Changing a nanobody against a helical DUF465 surface

The surface covered by this nanobody lay along the helices of a DUF465 domain-containing protein from Polyangiaceae, where leucines sat among charged and polar side chains. Changes in binding were judged from a structure prediction model's view of the interface, so structures and outcomes alike were computed rather than measured.

Target sequence: MTKQVQLSQGAESGADRLSEVEALHRSLDARIQELARRVYLTPAEQIEVADLKKQKLKLKDEIHALRMGSS

Starting nanobody: EVQLVESGGGLVQPGGSLRLSCAASDYLSSNDSFGWYRQAPGKGREFVAAIFRYGISSYADSVKGRFTISRDNSKNTVYLQMNSLRAEDTAVYYCAAERSIFLRPKYWGQGTQVTVSS

Co-folded model of the target and the binder:
Amino acid sequence: MTKQVQLSQGAESGADRLSEVEALHRSLDARIQELARRVYLTPAEQIEVADLKKQKLKLKDEIHALRMGSS
Amino acid sequence: EVQLVESGGGLVQPGGSLRLSCAASDYLSSNDSFGWYRQAPGKGREFVAAIFRYGISSYADSVKGRFTISRDNSKNTVYLQMNSLRAEDTAVYYCAAERSIFLRPKYWGQGTQVTVSS
Repeated sequence: MTKQVQLSQGAESGADRLSEVEALHRSLDARIQELARRVYLTPAEQIEVADLKKQKLKLKDEIHALRMGSS
Repeated sequence: EVQLVESGGGLVQPGGSLRLSCAASDYLSSNDSFGWYRQAPGKGREFVAAIFRYGISSYADSVKGRFTISRDNSKNTVYLQMNSLRAEDTAVYYCAAERSIFLRPKYWGQGTQVTVSS
């Protein structure tokens, strides 16, 4: 019986979505750089860095796709 | 399947503060991503803030330094603390969610109106 409410899908700006993904990419990059400055990483932090690098790469691919789609 | 219900909107003077809440119907995982978007009259939906795995937050440039996204998994709730509100922040604010750490919203709330006016 659960229902998701979707509001009207107004026009989305390609530039706004690109800005969103770029902001996410910058945030992941900042965290990766913070961890890279440490002398030691815990096993959990090593897993975090590896995971963030994978997600950063996915975001970079999306940025590339959005830029190719915009004029 | 996630259902999202926003609350906390209202009328506030410029310079004021509001805290929006987004209650999720399903269990919140540290792997889930959540975001806030807004839509002003006659404009498209605009990214505001996102929070995802490891507590990493991201913000649109227009709100950075004024808004803070946070989550409380014990309450299944995501928050948006909005400070130093301006007239241009007037919009319907939507909570959104995705079942991954890469924010790509698939679930949306109904929205809550925020009006910043003298």

Residues are numbered sequentially along each chain, not by an antibody scheme. At the start, the binder's CDR2 loop lay across the target's Leu24, Leu28 and Leu52, and its CDR3 loop reached Gln55 and Leu59. From the framework, Tyr37 hydrogen-bonded to target Glu20, Phe47 made a backbone hydrogen bond with target Asp16, and Asp61 paired with target Arg26. Each trial altered the working design, meaning the best binder so far.

Trial 1 made the change p.Tyr59Phe, and the modelled interaction stayed about level. This CDR2 residue only grazed the target's Ala23, with or without its hydroxyl, which suggested that the group contributed little. Tyr59 was retained.

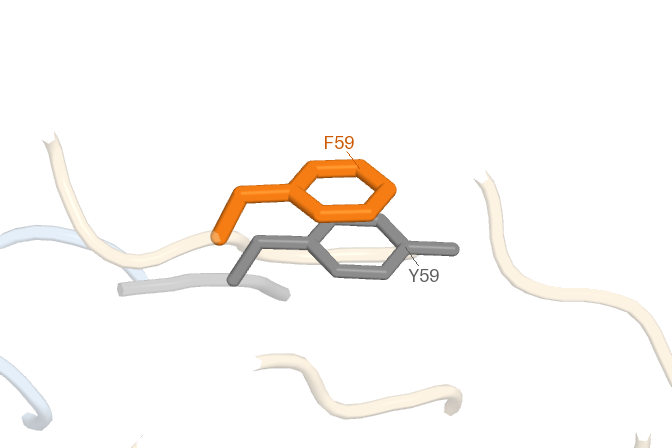
The p.Tyr59Phe site, with no target residue near enough to draw; close-ups show old side chains in gray, new ones in orange and target residues in blue. Only one of the repeated predictions is pictured each time, with dashes for its possible hydrogen bonds; some don't hold up in repeat predictions, and the text doesn't count them.

Trial 2 combined p.Ser57Thr with p.Leu103Asp, and the modelled interaction got stronger. In CDR2, Thr57 kept serine's backbone hydrogen bond to target Ser27. In CDR3, Leu103 had brushed target Glu20 and Leu24, whereas aspartate made no lasting contact. The binder resettled: Phe102 gained contact with target Gln55, and Arg104 lay against target Arg17 while losing its salt bridge to Glu62. Neither change was tested alone, and both entered the working design.

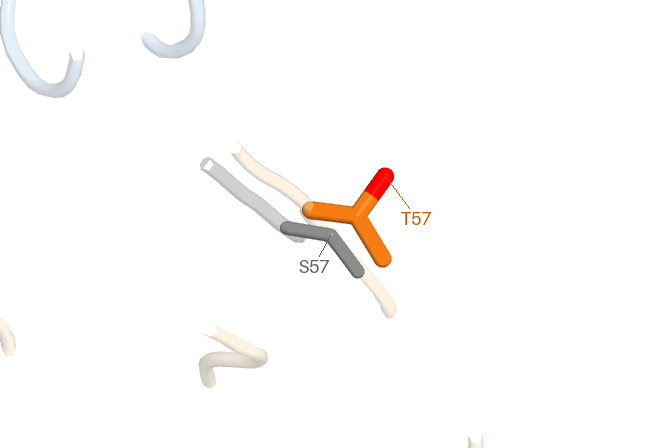
The p.Ser57Thr site, with no target residue close enough to show.

In trial 3, p.Ile56Val and p.Lys106Ile together underperformed badly in silico, and the model could no longer place the binder with confidence. CDR2's Ile56 had nestled among the target's Ser27, Leu28, Arg31 and Leu52, while CDR3's Lys106 had no regular partner. Valine is one carbon shorter and may have underfilled that site, though the lysine change could also have been responsible. Both were dropped.

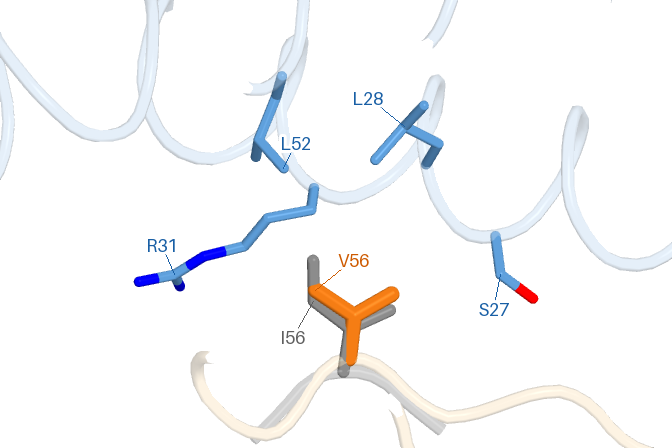
The p.Ile56Val variant laid onto the earlier design's pose, with target Ser27, Leu28, Arg31 and Leu52.

Trial 4 brought p.Arg53Ser and p.Ser58Asn into CDR2. The modelled interaction became much weaker, with no reliable placement. Arg53 had formed a salt bridge with target Asp51, which uncharged serine cannot do. Ser58 had hydrogen-bonded to the backbone of target Ala23, so close to the helix that asparagine may have been hard to accommodate. Either could have caused the decline, and neither was kept.

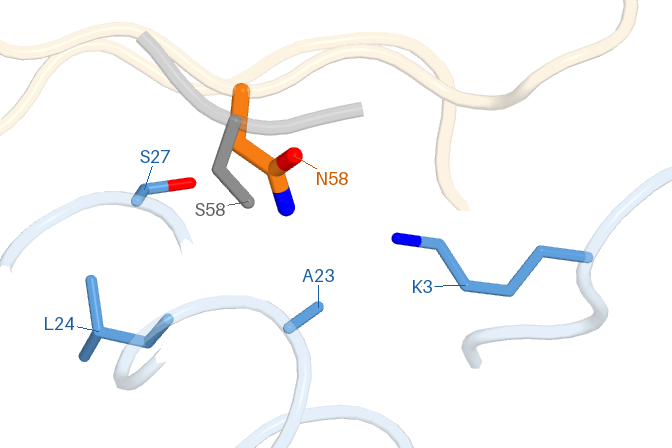
The p.Ser58Asn change with target Lys3, Ala23, Leu24 and Ser27.

With p.Ser58Ala and p.Phe102Ser, trial 5 outperformed the working design in silico. Ala58 traded serine's hydrogen bond for nonpolar contact with target Ala23 and Leu24, a natural match for a methyl group. Ser102 gave up the ring's contacts with target Gln55 and Leu59 and hydrogen-bonded to Glu62 instead. As the binder moved, its Ala50 met target Leu24, and its Phe52 left that leucine for Leu28 and Gln55. The pair was carried forward and shared the credit.

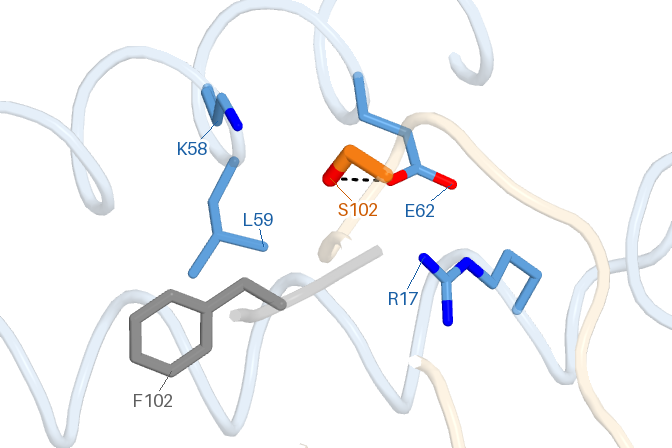
The p.Phe102Ser change, with the old binder laid onto the new pose, beside target Arg17, Lys58, Leu59 and Glu62.

Trial 6 introduced p.Tyr54Asn, p.Ser102Asn and p.Lys106Asp, and the modelled interaction weakened sharply, leaving the binder's position uncertain. CDR2's Tyr54 had rested against target Glu48, Asp51 and Leu52 and hydrogen-bonded to Asp51, a reach that asparagine lacks. Ser102 had bonded to target Glu62. Lys106 by now formed a salt bridge with target Glu20, although it also lay near Arg17, and aspartate there might have repelled the glutamate. These possible causes could not be separated, and all three changes were discarded.

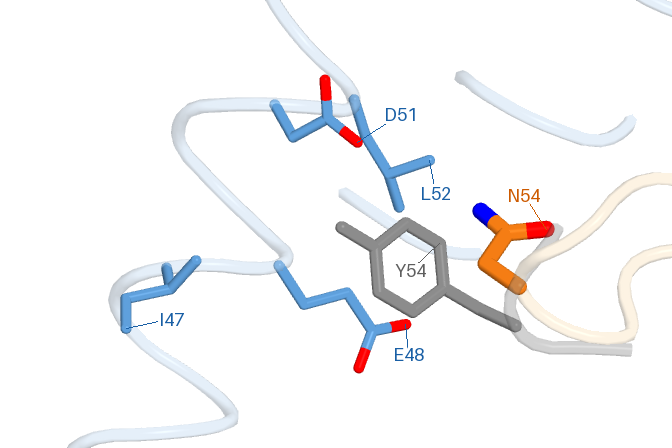
The p.Tyr54Asn variant laid onto the earlier design's pose, with target Ile47, Glu48, Asp51 and Leu52.

Trial 7 paired p.Phe52Ile with p.Ser102His and fell far below the working design in silico. Phe52 had contacted target Leu28 and Gln55, and Ser102 had bonded to Glu62, so both CDR2 and CDR3 were altered where they met the target. No dependable complex emerged to show what the replacements did, and the pair was set aside.

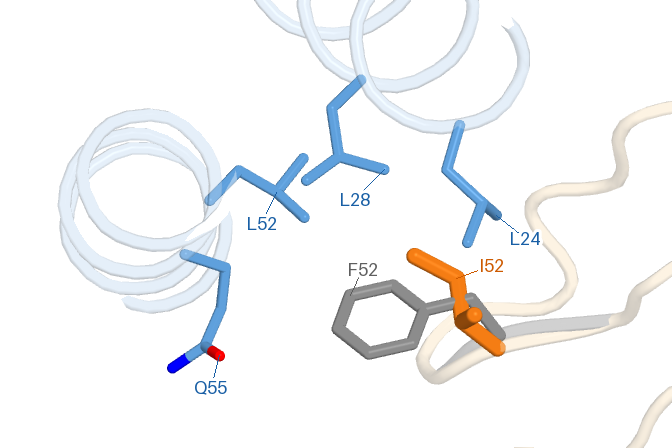
The p.Phe52Ile variant laid onto the earlier design's pose, with target Leu24, Leu28, Leu52 and Gln55.

In trial 8, p.Asp32Asn accompanied p.Ser102His, and the modelled interaction got weaker. Residue 32, in CDR1, had no consistent contact in either form. His102 exchanged the bond to target Glu62 for one to Gln55 and lay against Gln55, Lys58 and Leu59. The binder shifted, restoring the salt bridge from its Asp61 to target Arg26, but its Ala50 left target Leu24 and its Glu98 lost a salt bridge to Arg17. The losses may have outweighed the gains, and the working design stood.

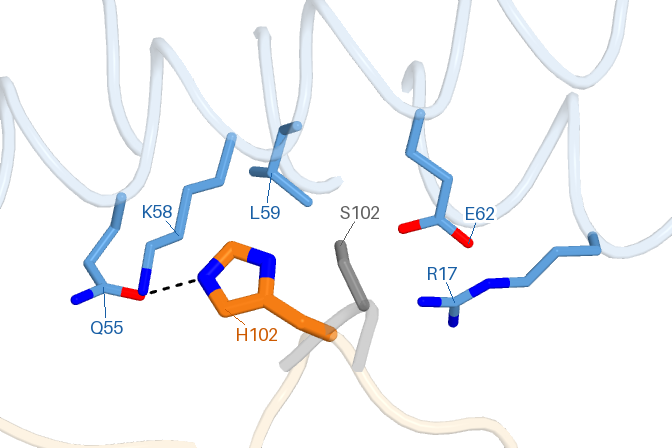
The p.Ser102His change in trial 8, with target Arg17, Gln55, Lys58, Leu59 and Glu62.

Trial 9 brought together p.Asp32Asn, p.Phe52Ile and p.Ser102His, and the modelled interaction grew stronger. His102 made the same contacts as in trial 8, Asp61 again paired with target Arg26, and Ile101 formed a backbone hydrogen bond with target Arg17. Ala50 again left target Leu24, but Ile52 now lay against it, in place of phenylalanine's contacts with Leu28 and Gln55. Only p.Phe52Ile separated this variant from trial 8, so isoleucine helped in this setting, perhaps by covering that leucine. Only p.Asp32Asn separated it from trial 7, so asparagine mattered too, although the contacts did not explain why. All three were adopted, showing that a change's value can depend on its companions.

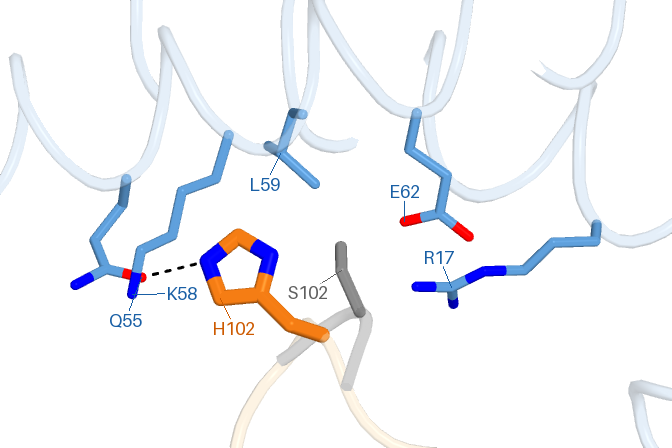
The p.Ser102His change in trial 9, with target Arg17, Gln55, Lys58, Leu59 and Glu62.

Trial 10 tested p.Glu98Ser alone, which outperformed the working design in silico. Neither side chain at this CDR3 position held a stable contact, so the contacts offered no direct explanation. Glu98 had earlier sat near target Glu20, and with its salt bridge to Arg17 gone, removing the charge may have eased repulsion at little cost. Ser98 joined the working design.

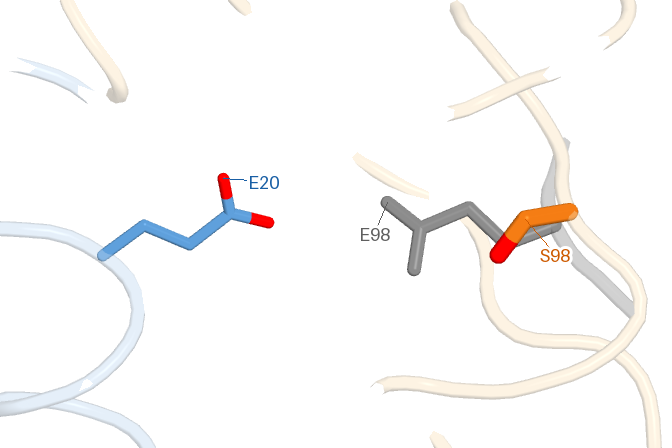
The p.Glu98Ser change with target Glu20.

After p.Ala58Tyr and p.Arg104Thr in trial 11, the modelled interaction was far weaker. Tyr58 still met target Ala23 and Leu24, while Thr104 lost arginine's faint contact with target Ser13. The binder moved, and although its Ile101 reached target Leu24, its Tyr37, Ile52 and Ile56 lost their packing against Glu20, Leu24 and Ser27, respectively. The large ring plausibly wedged the surfaces apart, but the CDR3 change could not be excluded. Both were rejected.

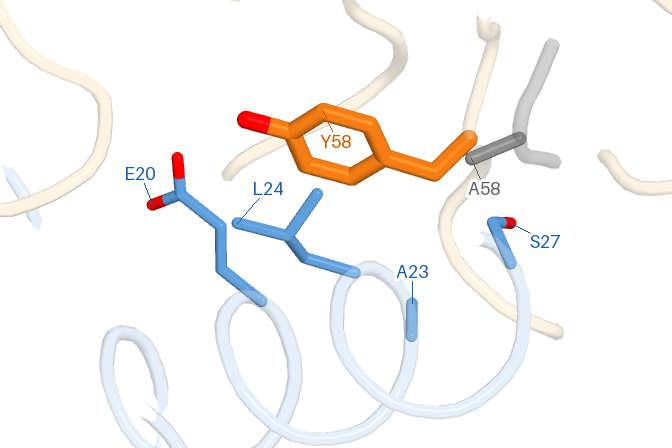
The p.Ala58Tyr change with target Glu20, Ala23, Leu24 and Ser27.

Trial 12, p.Ser100Asn, made no appreciable difference in silico. Neither small polar residue at this CDR3 position engaged the target, which probably explained the tolerance. Ser100 stayed.

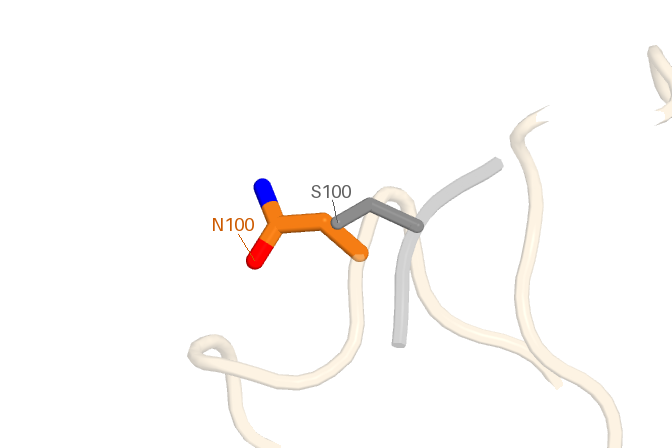
The p.Ser100Asn site, with no target residue within drawing range.

Trial 13 grouped p.Ser33Ala and p.Phe34Val in CDR1 with p.Arg99Lys in CDR3, and the modelled interaction was essentially unchanged. None of these positions had a persistent contact before or after. The binder's Ile101 picked up target Leu24 without evident benefit, and the changes were not kept.

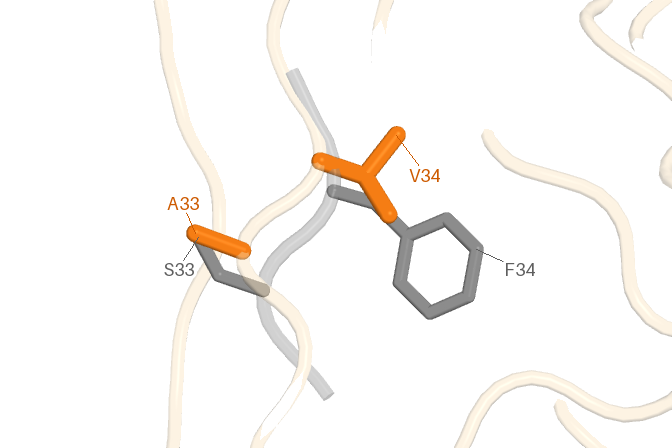
The p.Ser33Ala and p.Phe34Val sites, with no target residue near enough to draw.

For trial 14, p.Ser33Ala and p.Arg99Lys came with p.Pro105Arg, and the variant roughly matched the working design in silico. Old and new residues alike lacked firm contacts. The binder repositioned, bringing Ile101 to target Leu24 and Lys106 into a salt bridge with target Glu20. Lys106 also approached the like-charged target Arg17, perhaps offsetting the gain. The working design remained as it was.

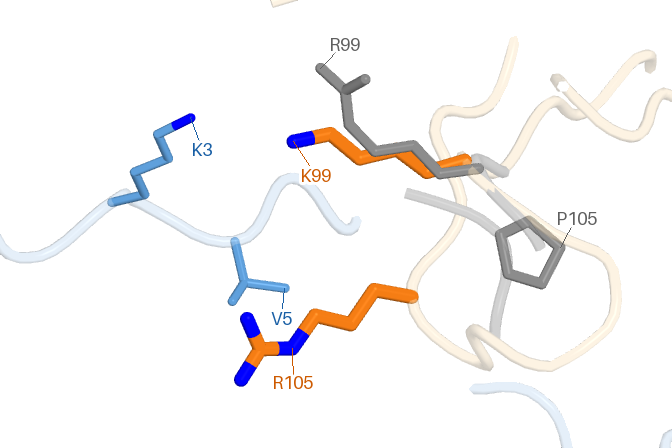
The p.Pro105Arg and p.Arg99Lys changes, with the old binder laid onto the new pose, beside target Lys3 and Val5.

Trial 15 isolated p.Arg99Lys, and the modelled interaction held steady. The swap preserved a positive charge at a position with no regular target partner, so there was presumably little to gain or lose. Arg99 was retained.

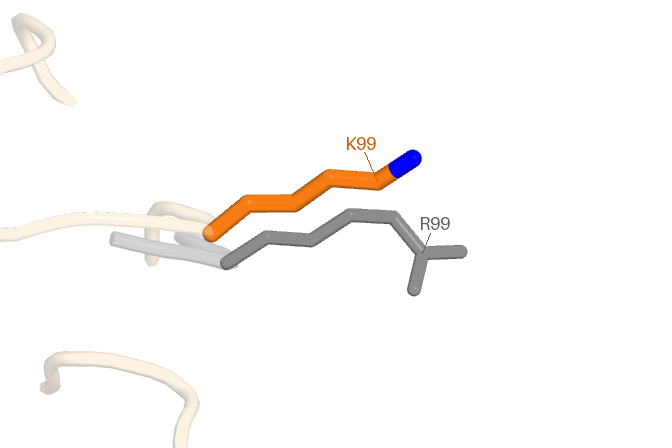
The p.Arg99Lys site, with no target residue close enough to show.

In trial 16, p.Tyr54Ile underperformed in silico. Tyrosine had spanned target Glu48, Asp51 and Leu52 and hydrogen-bonded to Asp51, whereas isoleucine only skimmed Leu52. Its CDR2 neighbours suffered too: Arg53 lost its salt bridge to target Asp51, Ile52 lost Leu24, and Ile56 lost Leu52. This single change suggested that the ring and its hydroxyl helped seat the whole loop, in keeping with trial 6. Tyr54 stayed.

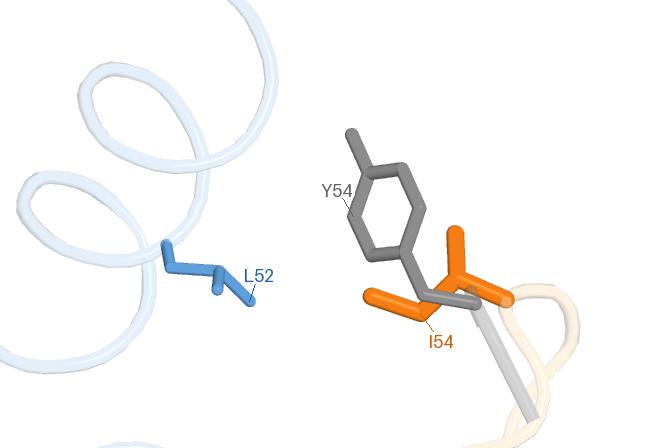
The p.Tyr54Ile change, with the old binder laid onto the new pose, beside target Leu52.

The best design overall was the one from trial 10, carrying p.Asp32Asn, p.Phe52Ile, p.Ser57Thr, p.Ser58Ala, p.Glu98Ser, p.Ser102His and p.Leu103Asp. Its interface was confidently predicted, and its modelled interaction was far stronger than that of the starting nanobody.

Final sequence: EVQLVESGGGLVQPGGSLRLSCAASDYLSSNNSFGWYRQAPGKGREFVAAIIRYGITAYADSVKGRFTISRDNSKNTVYLQMNSLRAEDTAVYYCAASRSIHDRPKYWGQGTQVTVSS

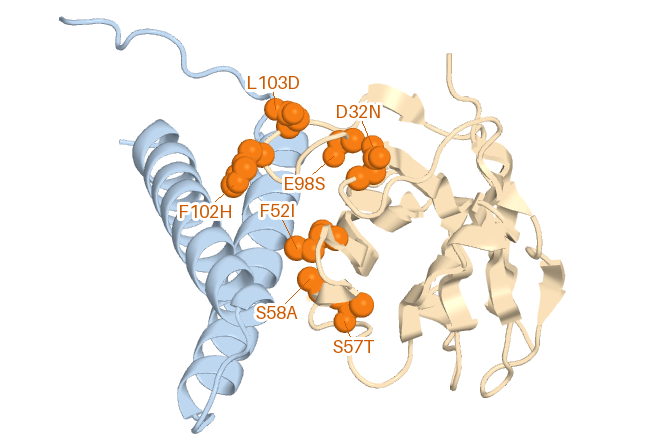
The whole final complex, with the target pale blue, the binder pale orange and side chains that differ from the start shown as orange spheres.

For this target, the predictions favored a CDR2 that covered the leucines and met the nearby acid. That meant Ile52 on target Leu24, Ile56 against Leu28 and Leu52, a small Ala58 against Ala23 and Leu24, and Thr57 bonding through its backbone to Ser27. Positive Arg53 and aromatic, hydrogen-bonding Tyr54 both engaged target Asp51, with Tyr54 supported by the most direct evidence.

In CDR3, the predictions favored nonpolar Ile101 and the polar ring of His102 over target Gln55 and Leu59, with the histidine succeeding only in the company of both Asn32 and Ile52. They also preferred neutral serine to glutamate at binder position 98. The framework's Tyr37, Phe47 and Asp61 held target Glu20, Asp16 and Arg26, though they were never varied. The predictions argued against losing the tyrosine at binder position 54 and, less certainly because the changes came in groups, against shortening Ile56, removing the charge of Arg53 or crowding position 58. The changes tried at binder positions 33, 34, 59, 99, 100 and 105 offered no predicted gain.